The target is ribonuclease HII from Actinomycetota.

Target sequence: MAPRVTPTLDVEQACWDSGESIICGLDEVGRGAWAGPATMAAVVPGRTFIEGVRDSKQLSPAARIRALESVKGWAVAIGIGHASPQECDELGMTAALRVAGLRALAEVEAQGFIPDRILLDGSHDFLRLGSRVTTIVKGDTTSLSIAAASVVAKVTRDAIMTAEAENFPPYGFEGNKGYAAPVHQMALAGYGPTTIHRRSWSFMDDIPWRDLLPPPGRLL

Starting nanobody, numbered sequentially along the chain: QVQLQESGGGLVQPGGSLRLSCTASESIEKFYYMGWYRQISGKERELVARIIIVIDFIDYSDSVKGRFTITRDNTKNTVYLQMNSLKRGDTAVYYCNAARPGYFENEEIWGQGTQVTVSS

Modelled complex:
């Protein structure tokens, strides 16, 4: 088993100690999905530690819901931003994630909180907001605000994909959330892509529909 | 086509209260969010309050926190905006707004707007 590293407020506390009062953790979900949005969440953390919040991938579905409730009661502000499948196709994933991240931050700002420091999961600053962005490799395992963002983003995007399963039943979105899975691959082969598929992506090369359909956004 | 019907606007004195209602033509449980924006004369529309239904989370803009409360009644497909301690700066056209999951850019739904006027 991998070490159980619980995220803390140590990074956030160092920022507060240096005079930065509004700290915001950011994380994404849906980067690798074949269908659905790319989703970013932004969380301005509370000042105290809370239990049960860690990288959303390390939580069961039930534990994620409990973690979300804890985050909702603890966070000073939460923002959520999405890039549509069409935006992912038109802009490319890096620019789509930037758009989603800026949308999440705009929601935090509408609540009255302008971040002094942004803690972004990963190694690449795609936000282009200058020196106030700090990237943290595996930040969702070390920063409580990034871990909280991972939970918010995951639960939100999963709920969107579960709703889309009602619109597109054969693809198994309730279970696979738009990622690769046997049922998803079979539905793509049999029925083709839906309006929420990222049709510029390489999975389209493995199904018999790529050359038979108009470009994305012009199906009719 | 989902439609939003607003009601409850009007004229009120400073310090007074109003309740806005917005009823959707279908189940609001299927929405991504539902809530209220306003347009103060000469300004762009701004968020007032909304419920992110998929995670049951409520946003308030800073300018209305503590004074306005958004609630929903799923059985009536309605959200309410209770506006207390109204100020002259709250004078605006208030718009009900909702979005479905999946088609964020193409799924936004707006009401026609209702005027709220706070004057002595």
């Amino acid at each position: 088993m991998a070490p159980r590293v619980t995220p803390t407020l140590d990074v956030e506390q160092a920022c507060w100690d240096s005079g930065e009062s509004i700290i915001c953790g950011l994380d994404e979900v849906g980067r690798g999905a074949w269908a659905g949005p790319a989703t970013m969440a932004a969380v301005v953390p509370g000042r105290t530690f809370i239990e049960g919040v860690r990288d959303s991938k390390q939580l069961s579905p039930a534990a994620r819901i409990r973690a979300l409730e804890s985050v909702k009661g603890w966070a000073v502000a939460i923002g959520i931003g999405h890039a549509s499948p069409q935006e992912c196709d038109e802009l490319g994933m890096t620019a789509a994630l930037r758009v989603a991240g800026l949308r999440a931050l705009a929601e935090v700002e509408a609540q009255g909180f302008i971040p002094d420091r942004i803690l972004l999961d990963g190694s690449h600053d795609f936000l282009r907001l200058g020196s106030r962005v700090t990237t943290i490799v595996k930040g969702d395992t070390t920063s409580l605000s990034i871990a909280a963002a991972s939970v918010v983003a995951k639960v939100t995007r999963d709920a969107i994909m579960t709703a889309e399963a009602e619109n597109f039943p054969p693809y198994g979105f309730e279970g696979n959330k738009g990622y690769a899975a046997p049922v998803h691959q079979m539905a793509l082969a049999g029925y083709g892509p839906t309006t929420i598929h990222r049709r510029s992506w390489s999975f389209m090369d493995d199904i018999p529909w790529r050359d038979l359909l108009p470009p994305p956004g012009r199906l009719l | 086509q989902v439609q939003l019907q607003e009601s409850g606007g009007g004229l009120v004195q400073p310090g007074g209260s109003l309740r806005l209602s917005c009823t959707a033509s279908e189940s609001i449980e299927k929405f991504y969010y539902m809530g209220w924006y306003r347009q103060i004369s000469g300004k762009e529309r701004e968020l007032v309050a909304r419920i992110i239904i998929v995670i049951d989370f409520i946003d308030y803009s800073d300018s209305v926190k503590g004074r306005f409360t958004i609630t929903r009644d799923n059985t009536k497909n309605t959200v309410y905006l209770q506006m207390n301690s109204l100020k002259r700066g709250d004078t605006a056209v208030y718009y009900c707004n909702a979005a479905r999951p999946g088609y964020f850019e193409n799924e936004e739904i707006w009401g026609q707007g209702t005027q709220v006027t706070v004057s002595s």

Every structure and every effect on binding described here comes from computed models of the complex, not from measurement.

The first design makes the mutation D59E in the binder's CDR2, and predicted binding is improved. The aspartate hydrogen-bonds to target Q111 and lies near the like charge of target E107. Glutamate packs against Q111 instead and remains near E107, so the repulsion persists, but its extra methylene may allow a more comfortable fit. This design becomes the current lead.

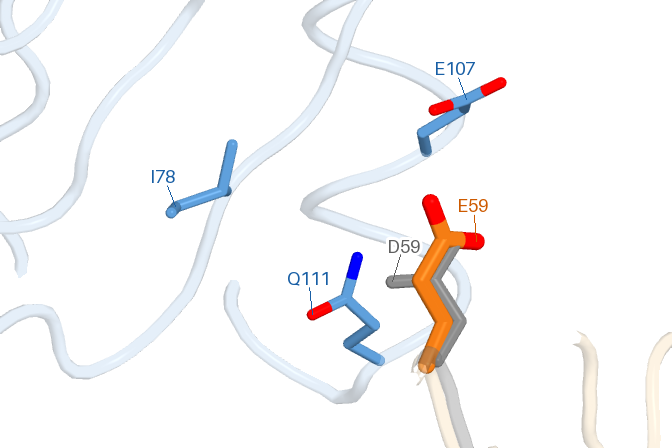
Binder mutation D59E beside target I78, E107 and Q111, with the old side chain in gray, the new one in orange and target residues in blue. Throughout, dashed lines are the polar contacts of just the one model drawn; the text follows the consensus of the predictions, so the two can differ.

Y32V/F104L, in CDR1 and CDR3, gives a far poorer predicted binder. In the lead, binder Y32 hydrogen-bonds to target H82 and packs against H82, T156 and I160, while binder F104 rests on target P37, S84 and P85. With both rings replaced by smaller aliphatic groups, the model cannot place the binder reliably, and the two effects cannot be separated.

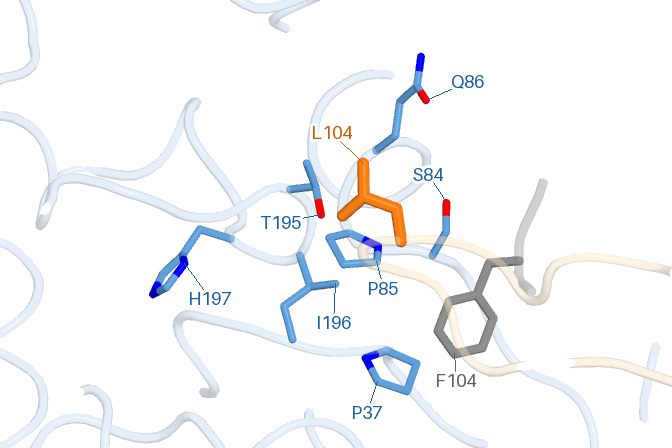
F104L overlaid on the lead's pose, with target P37, S84, P85, Q86, T195, I196 and H197.

With Y33S in CDR1, predicted binding is essentially unchanged. Neither side chain keeps a contact with the target, which probably explains the tolerance. The neighboring binder Y32 loses its packing on target T156 at no evident cost. The mutation is not kept.

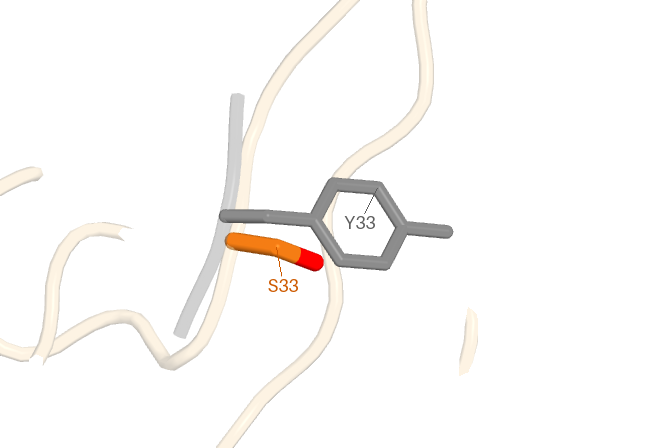
Y33S, with no target residue near enough to draw.

Computed binding goes down sharply with Y32D/F57Y, and no dependable complex emerges. Aspartate puts a short, charged group where the binder's ring lay against target H82, T156 and I160. In CDR2, tyrosine adds a hydroxyl to a ring that packed on target K72 and I78. The first change is chemically harsher, but either could contribute.

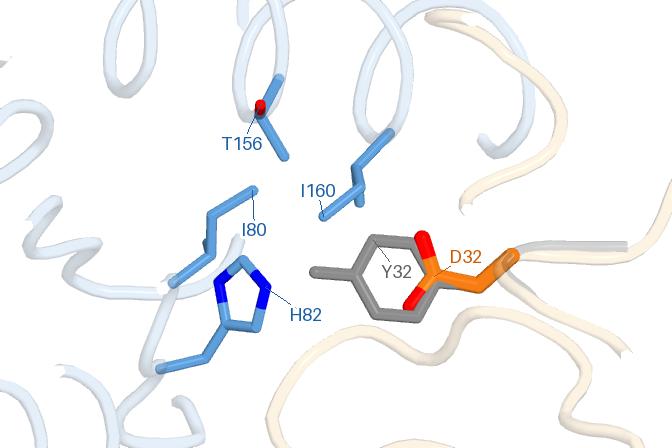
Y32D overlaid on the lead's pose, with target I80, H82, T156 and I160.

E29K/F31L/P101R/E105P is expected to help. Binder positions 29 and 31, in CDR1, make no lasting target contact before or after. In CDR3, P101 packed on target I160 and A163, whereas arginine forms a salt bridge with target E164. E105P removes an acid that only grazed target S84 and Q86. The unmutated binder Y103 also gains packing on target I160 and a hydrogen bond to E164. A better-seated CDR3 is a plausible cause, though no single mutation can take the credit. All four pass into the current lead.

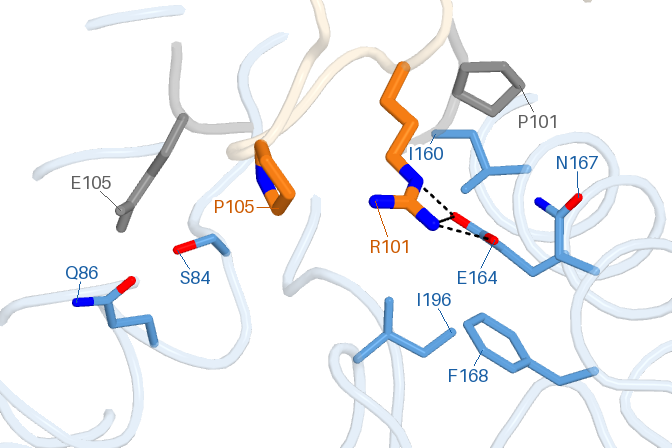
P101R and E105P, with target S84, Q86, I160, E164, N167, F168 and I196.

The Y32F/E59D design is much less likely to bind, by the model. Phenylalanine packs on target H82, T156 and I160 but lacks the hydroxyl for a hydrogen bond to H82. Returning binder position 59 to aspartate gives up the packing on target Q111 and leaves the repulsion with E107. Binder D62 also loses touch with target G112, and new contacts from binder F104 to target P85 and I196 evidently do not compensate.

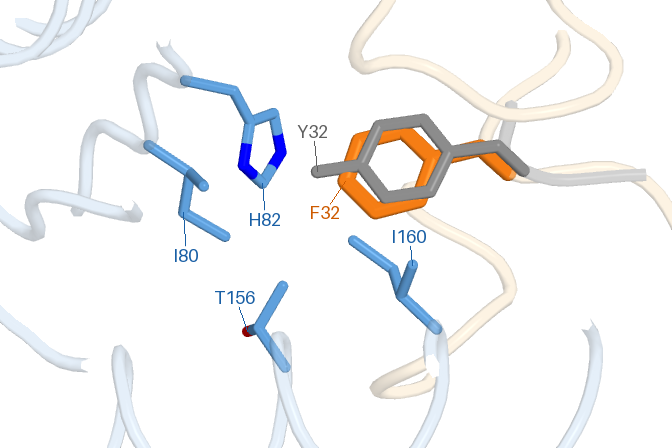
Y32F, with target I80, H82, T156 and I160.

Y32R/D56E greatly reduces predicted binding, leaving the binder's placement uncertain. A flexible, charged arginine is probably a poor substitute for a ring lying on target T156 and I160. Binder D56, in CDR2, has a backbone hydrogen bond with target K72, which glutamate could in principle keep, but the design does not test that separately.

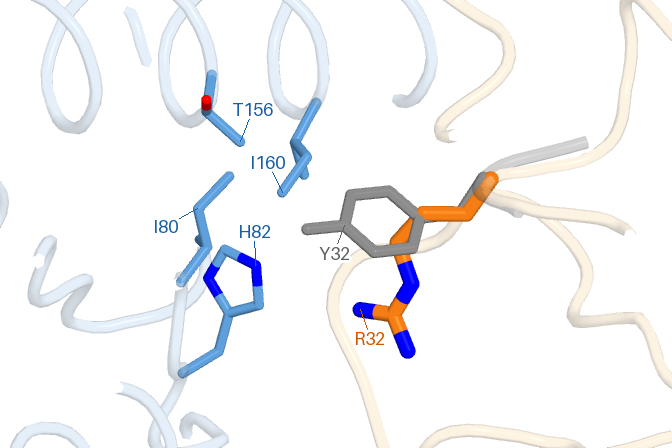
Y32R overlaid on the lead's pose, with target I80, H82, T156 and I160.

Y32T/V54W is expected to hurt badly, and the model settles on no trustworthy arrangement. Threonine has a hydroxyl but probably cannot reach target H82 as tyrosine does. Binder V54, in CDR2, only brushes target T156 and A159, and tryptophan may be too bulky for that space.

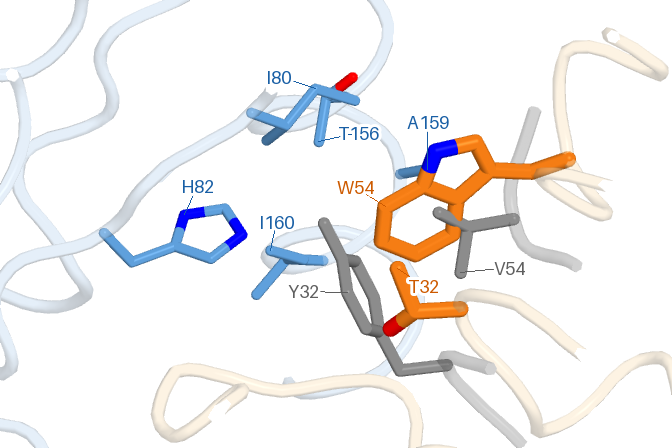
V54W and Y32T, with target I80, H82, T156, A159 and I160.

Pairing Y32F/F104L makes a poorer predicted binder. Binder F32 again keeps the ring packing and loses the hydrogen bond to target H82. At binder position 104, light contacts with target S84 and Q86 become light contacts with S84, P85 and I196, while binder Y103 trades target S84 for G36 and E164. Both designs containing F32 fall behind, which suggests that the hydroxyl matters, although neither isolates it.

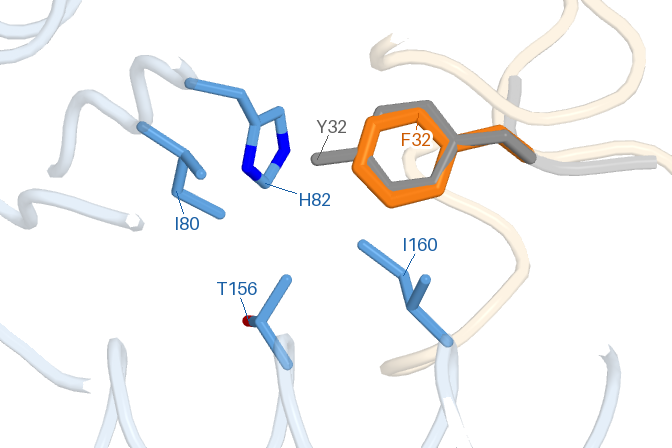
Y32F, shown among target I80, H82, T156 and I160.

With Y32G alone, computed binding goes down steeply. Glycine has no side chain, so the hydrogen bond to target H82 and the packing on T156 and I160 disappear. Elsewhere, binder L47 gains packing on target A110 and binder E59 a hydrogen bond to target Q111, without rescuing the design. Here the loss can be assigned to binder position 32, though glycine may also loosen the loop.

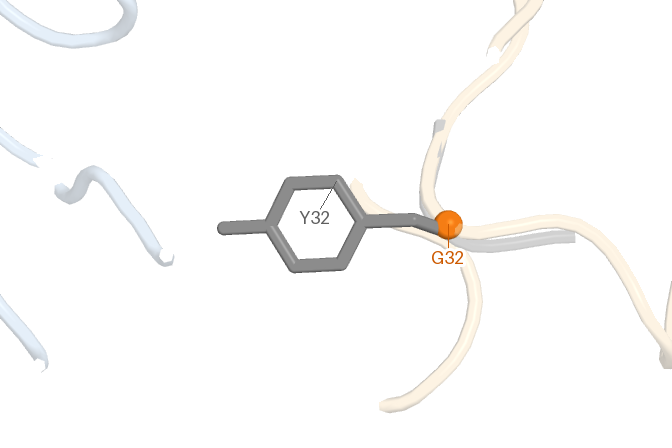
Y32G, with the old binder overlaid on the new pose and no target residue near enough to draw.

F57N/R101T yields a better predicted binder. Asparagine at binder position 57 still packs on target K72 but gives up I78. Threonine at 101 gives up the salt bridge and only skims target I160 and E164. These local losses do not explain the improvement, which may come from a small resettling: binder L47 now packs on target A110, binder F104 packs on target S84, and binder D62 exchanges packing on target G112 for a hydrogen bond between its backbone and that of target Q111. A salt bridge, then, need not be indispensable. Both mutations join the current lead.

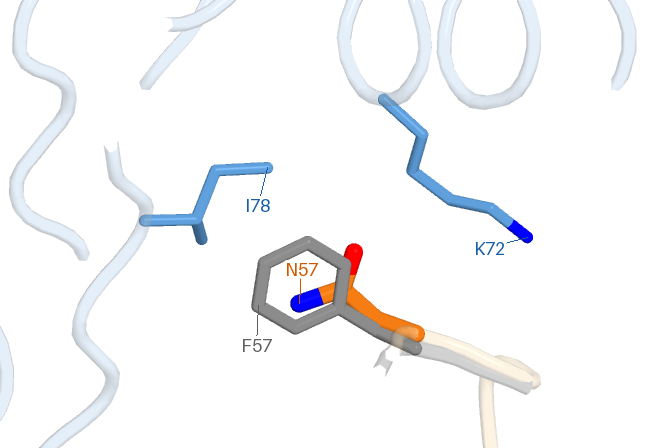
F57N, with target K72 and I78.

R50I, in CDR2, leaves the nanobody far less likely to bind, by the model. The arginine forms a salt bridge with target E107, whereas isoleucine makes no stable contact, and the binder shifts on the target. This charge pair appears to help fix the binder's orientation. It may also offset the repulsion between binder E59 and the same target glutamate.

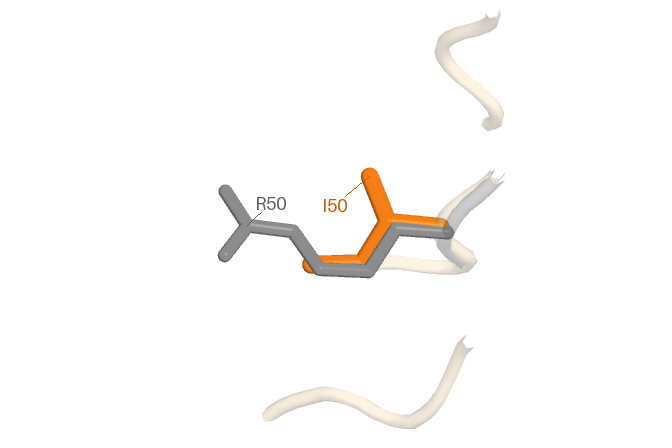
R50I, with the old binder overlaid on the new pose and no target residue within drawing range.

Predicted binding is severely reduced by Y32P, and the model finds no convincing complex. Proline can supply neither the hydroxyl that bonds to target H82 nor the aromatic face that covers H82 and I160. Its constrained backbone may distort CDR1 as well.

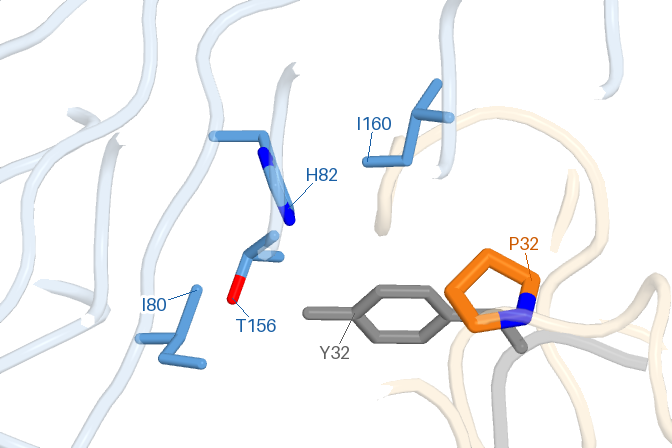
Y32P, with target I80, H82, T156 and I160.

The CDR3 mutation Y103V is expected to hurt. In the lead, this tyrosine packs against target P37, H82, P85 and I160 and hydrogen-bonds to target E164. Valine holds none of these contacts, suggesting that hydrophobicity without reach is not enough. Binder T101 picks up packing on target I160, but binder Y32 loses it.

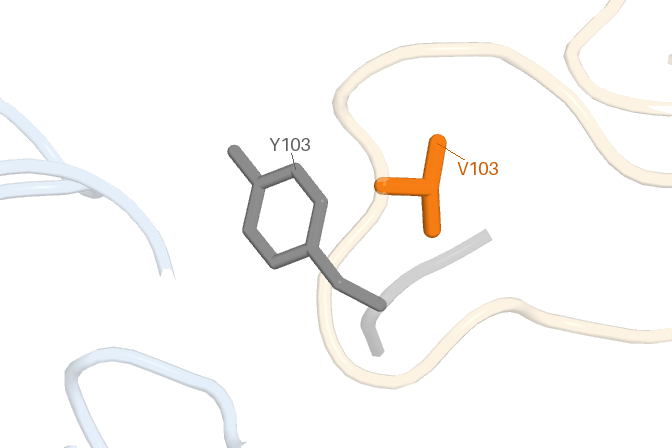
Y103V, with the old binder overlaid on the new pose and no target residue close enough to show.

Y32S/T101W/G102S/F104N sends computed binding far down. Tryptophan at binder position 101 packs broadly on target P37, P85, I160 and I196, and serine at 102 just grazes target H82, as glycine did. However, binder S32 retains only a faint contact with target I160, and binder N104 loses target S84 and I196. The hydrogen bonds from binder D62 to target Q111 and binder Y103 to target E164 also vanish. One large new contact apparently cannot repay these combined losses.

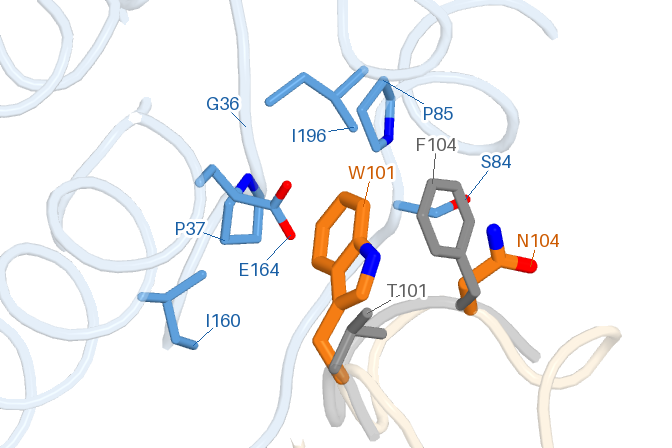
T101W and F104N, with target G36, P37, S84, P85, I160, E164 and I196.

The best design overall is the lead established by F57N/R101T. Relative to the start it carries E29K/F31L/F57N/D59E/P101T/E105P, and it is a far better predicted binder, with a confidently modelled interface.

Final sequence: QVQLQESGGGLVQPGGSLRLSCTASESIKKLYYMGWYRQISGKERELVARIIIVIDNIEYSDSVKGRFTITRDNTKNTVYLQMNSLKRGDTAVYYCNAARTGYFPNEEIWGQGTQVTVSS

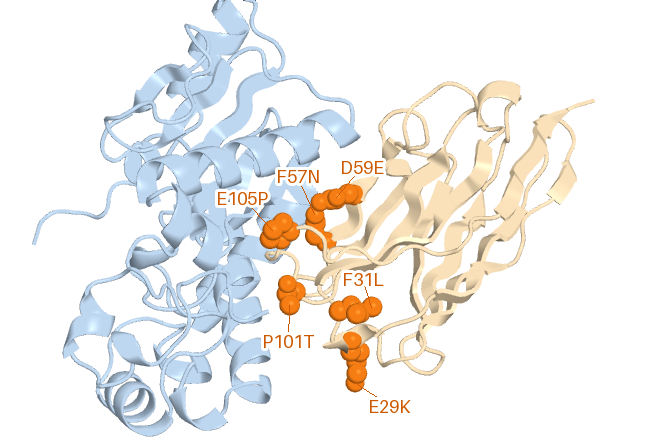
The whole final complex, with the target in pale blue, the binder in pale orange and side chains that differ from the start as orange spheres.

The predictions favor a binder that brings two tyrosines, Y32 and Y103, to the target surface around H82 and I160. Each combines ring packing with a hydrogen bond, Y32 to target H82 and Y103 to target E164. They also favor arginine at binder position 50, paired with target E107. Single mutations support the importance of all three positions.

Around this core, the models prefer glutamate to aspartate at binder position 59, against target Q111. Binder I55 packs on target L68, V155 and T156, and both it and binder D56 have backbone hydrogen bonds with target K72. Framework residues L47 and D62 meet target A110 and Q111, and binder F104 lies on target S84 and I196. None of these five is tested alone, so keeping them is a cautious choice. Smaller polar residues are accepted together at binder positions 57 and 101, and positions 29, 31, 33 and 105 tolerate the changes tried.

The predictions argue against replacing binder Y32, since every design that does so falls behind, even those with phenylalanine. They also argue against shrinking binder Y103 to a small aliphatic residue, exchanging the charge of binder R50 for a hydrophobic group, or adding bulk elsewhere at the expense of these contacts.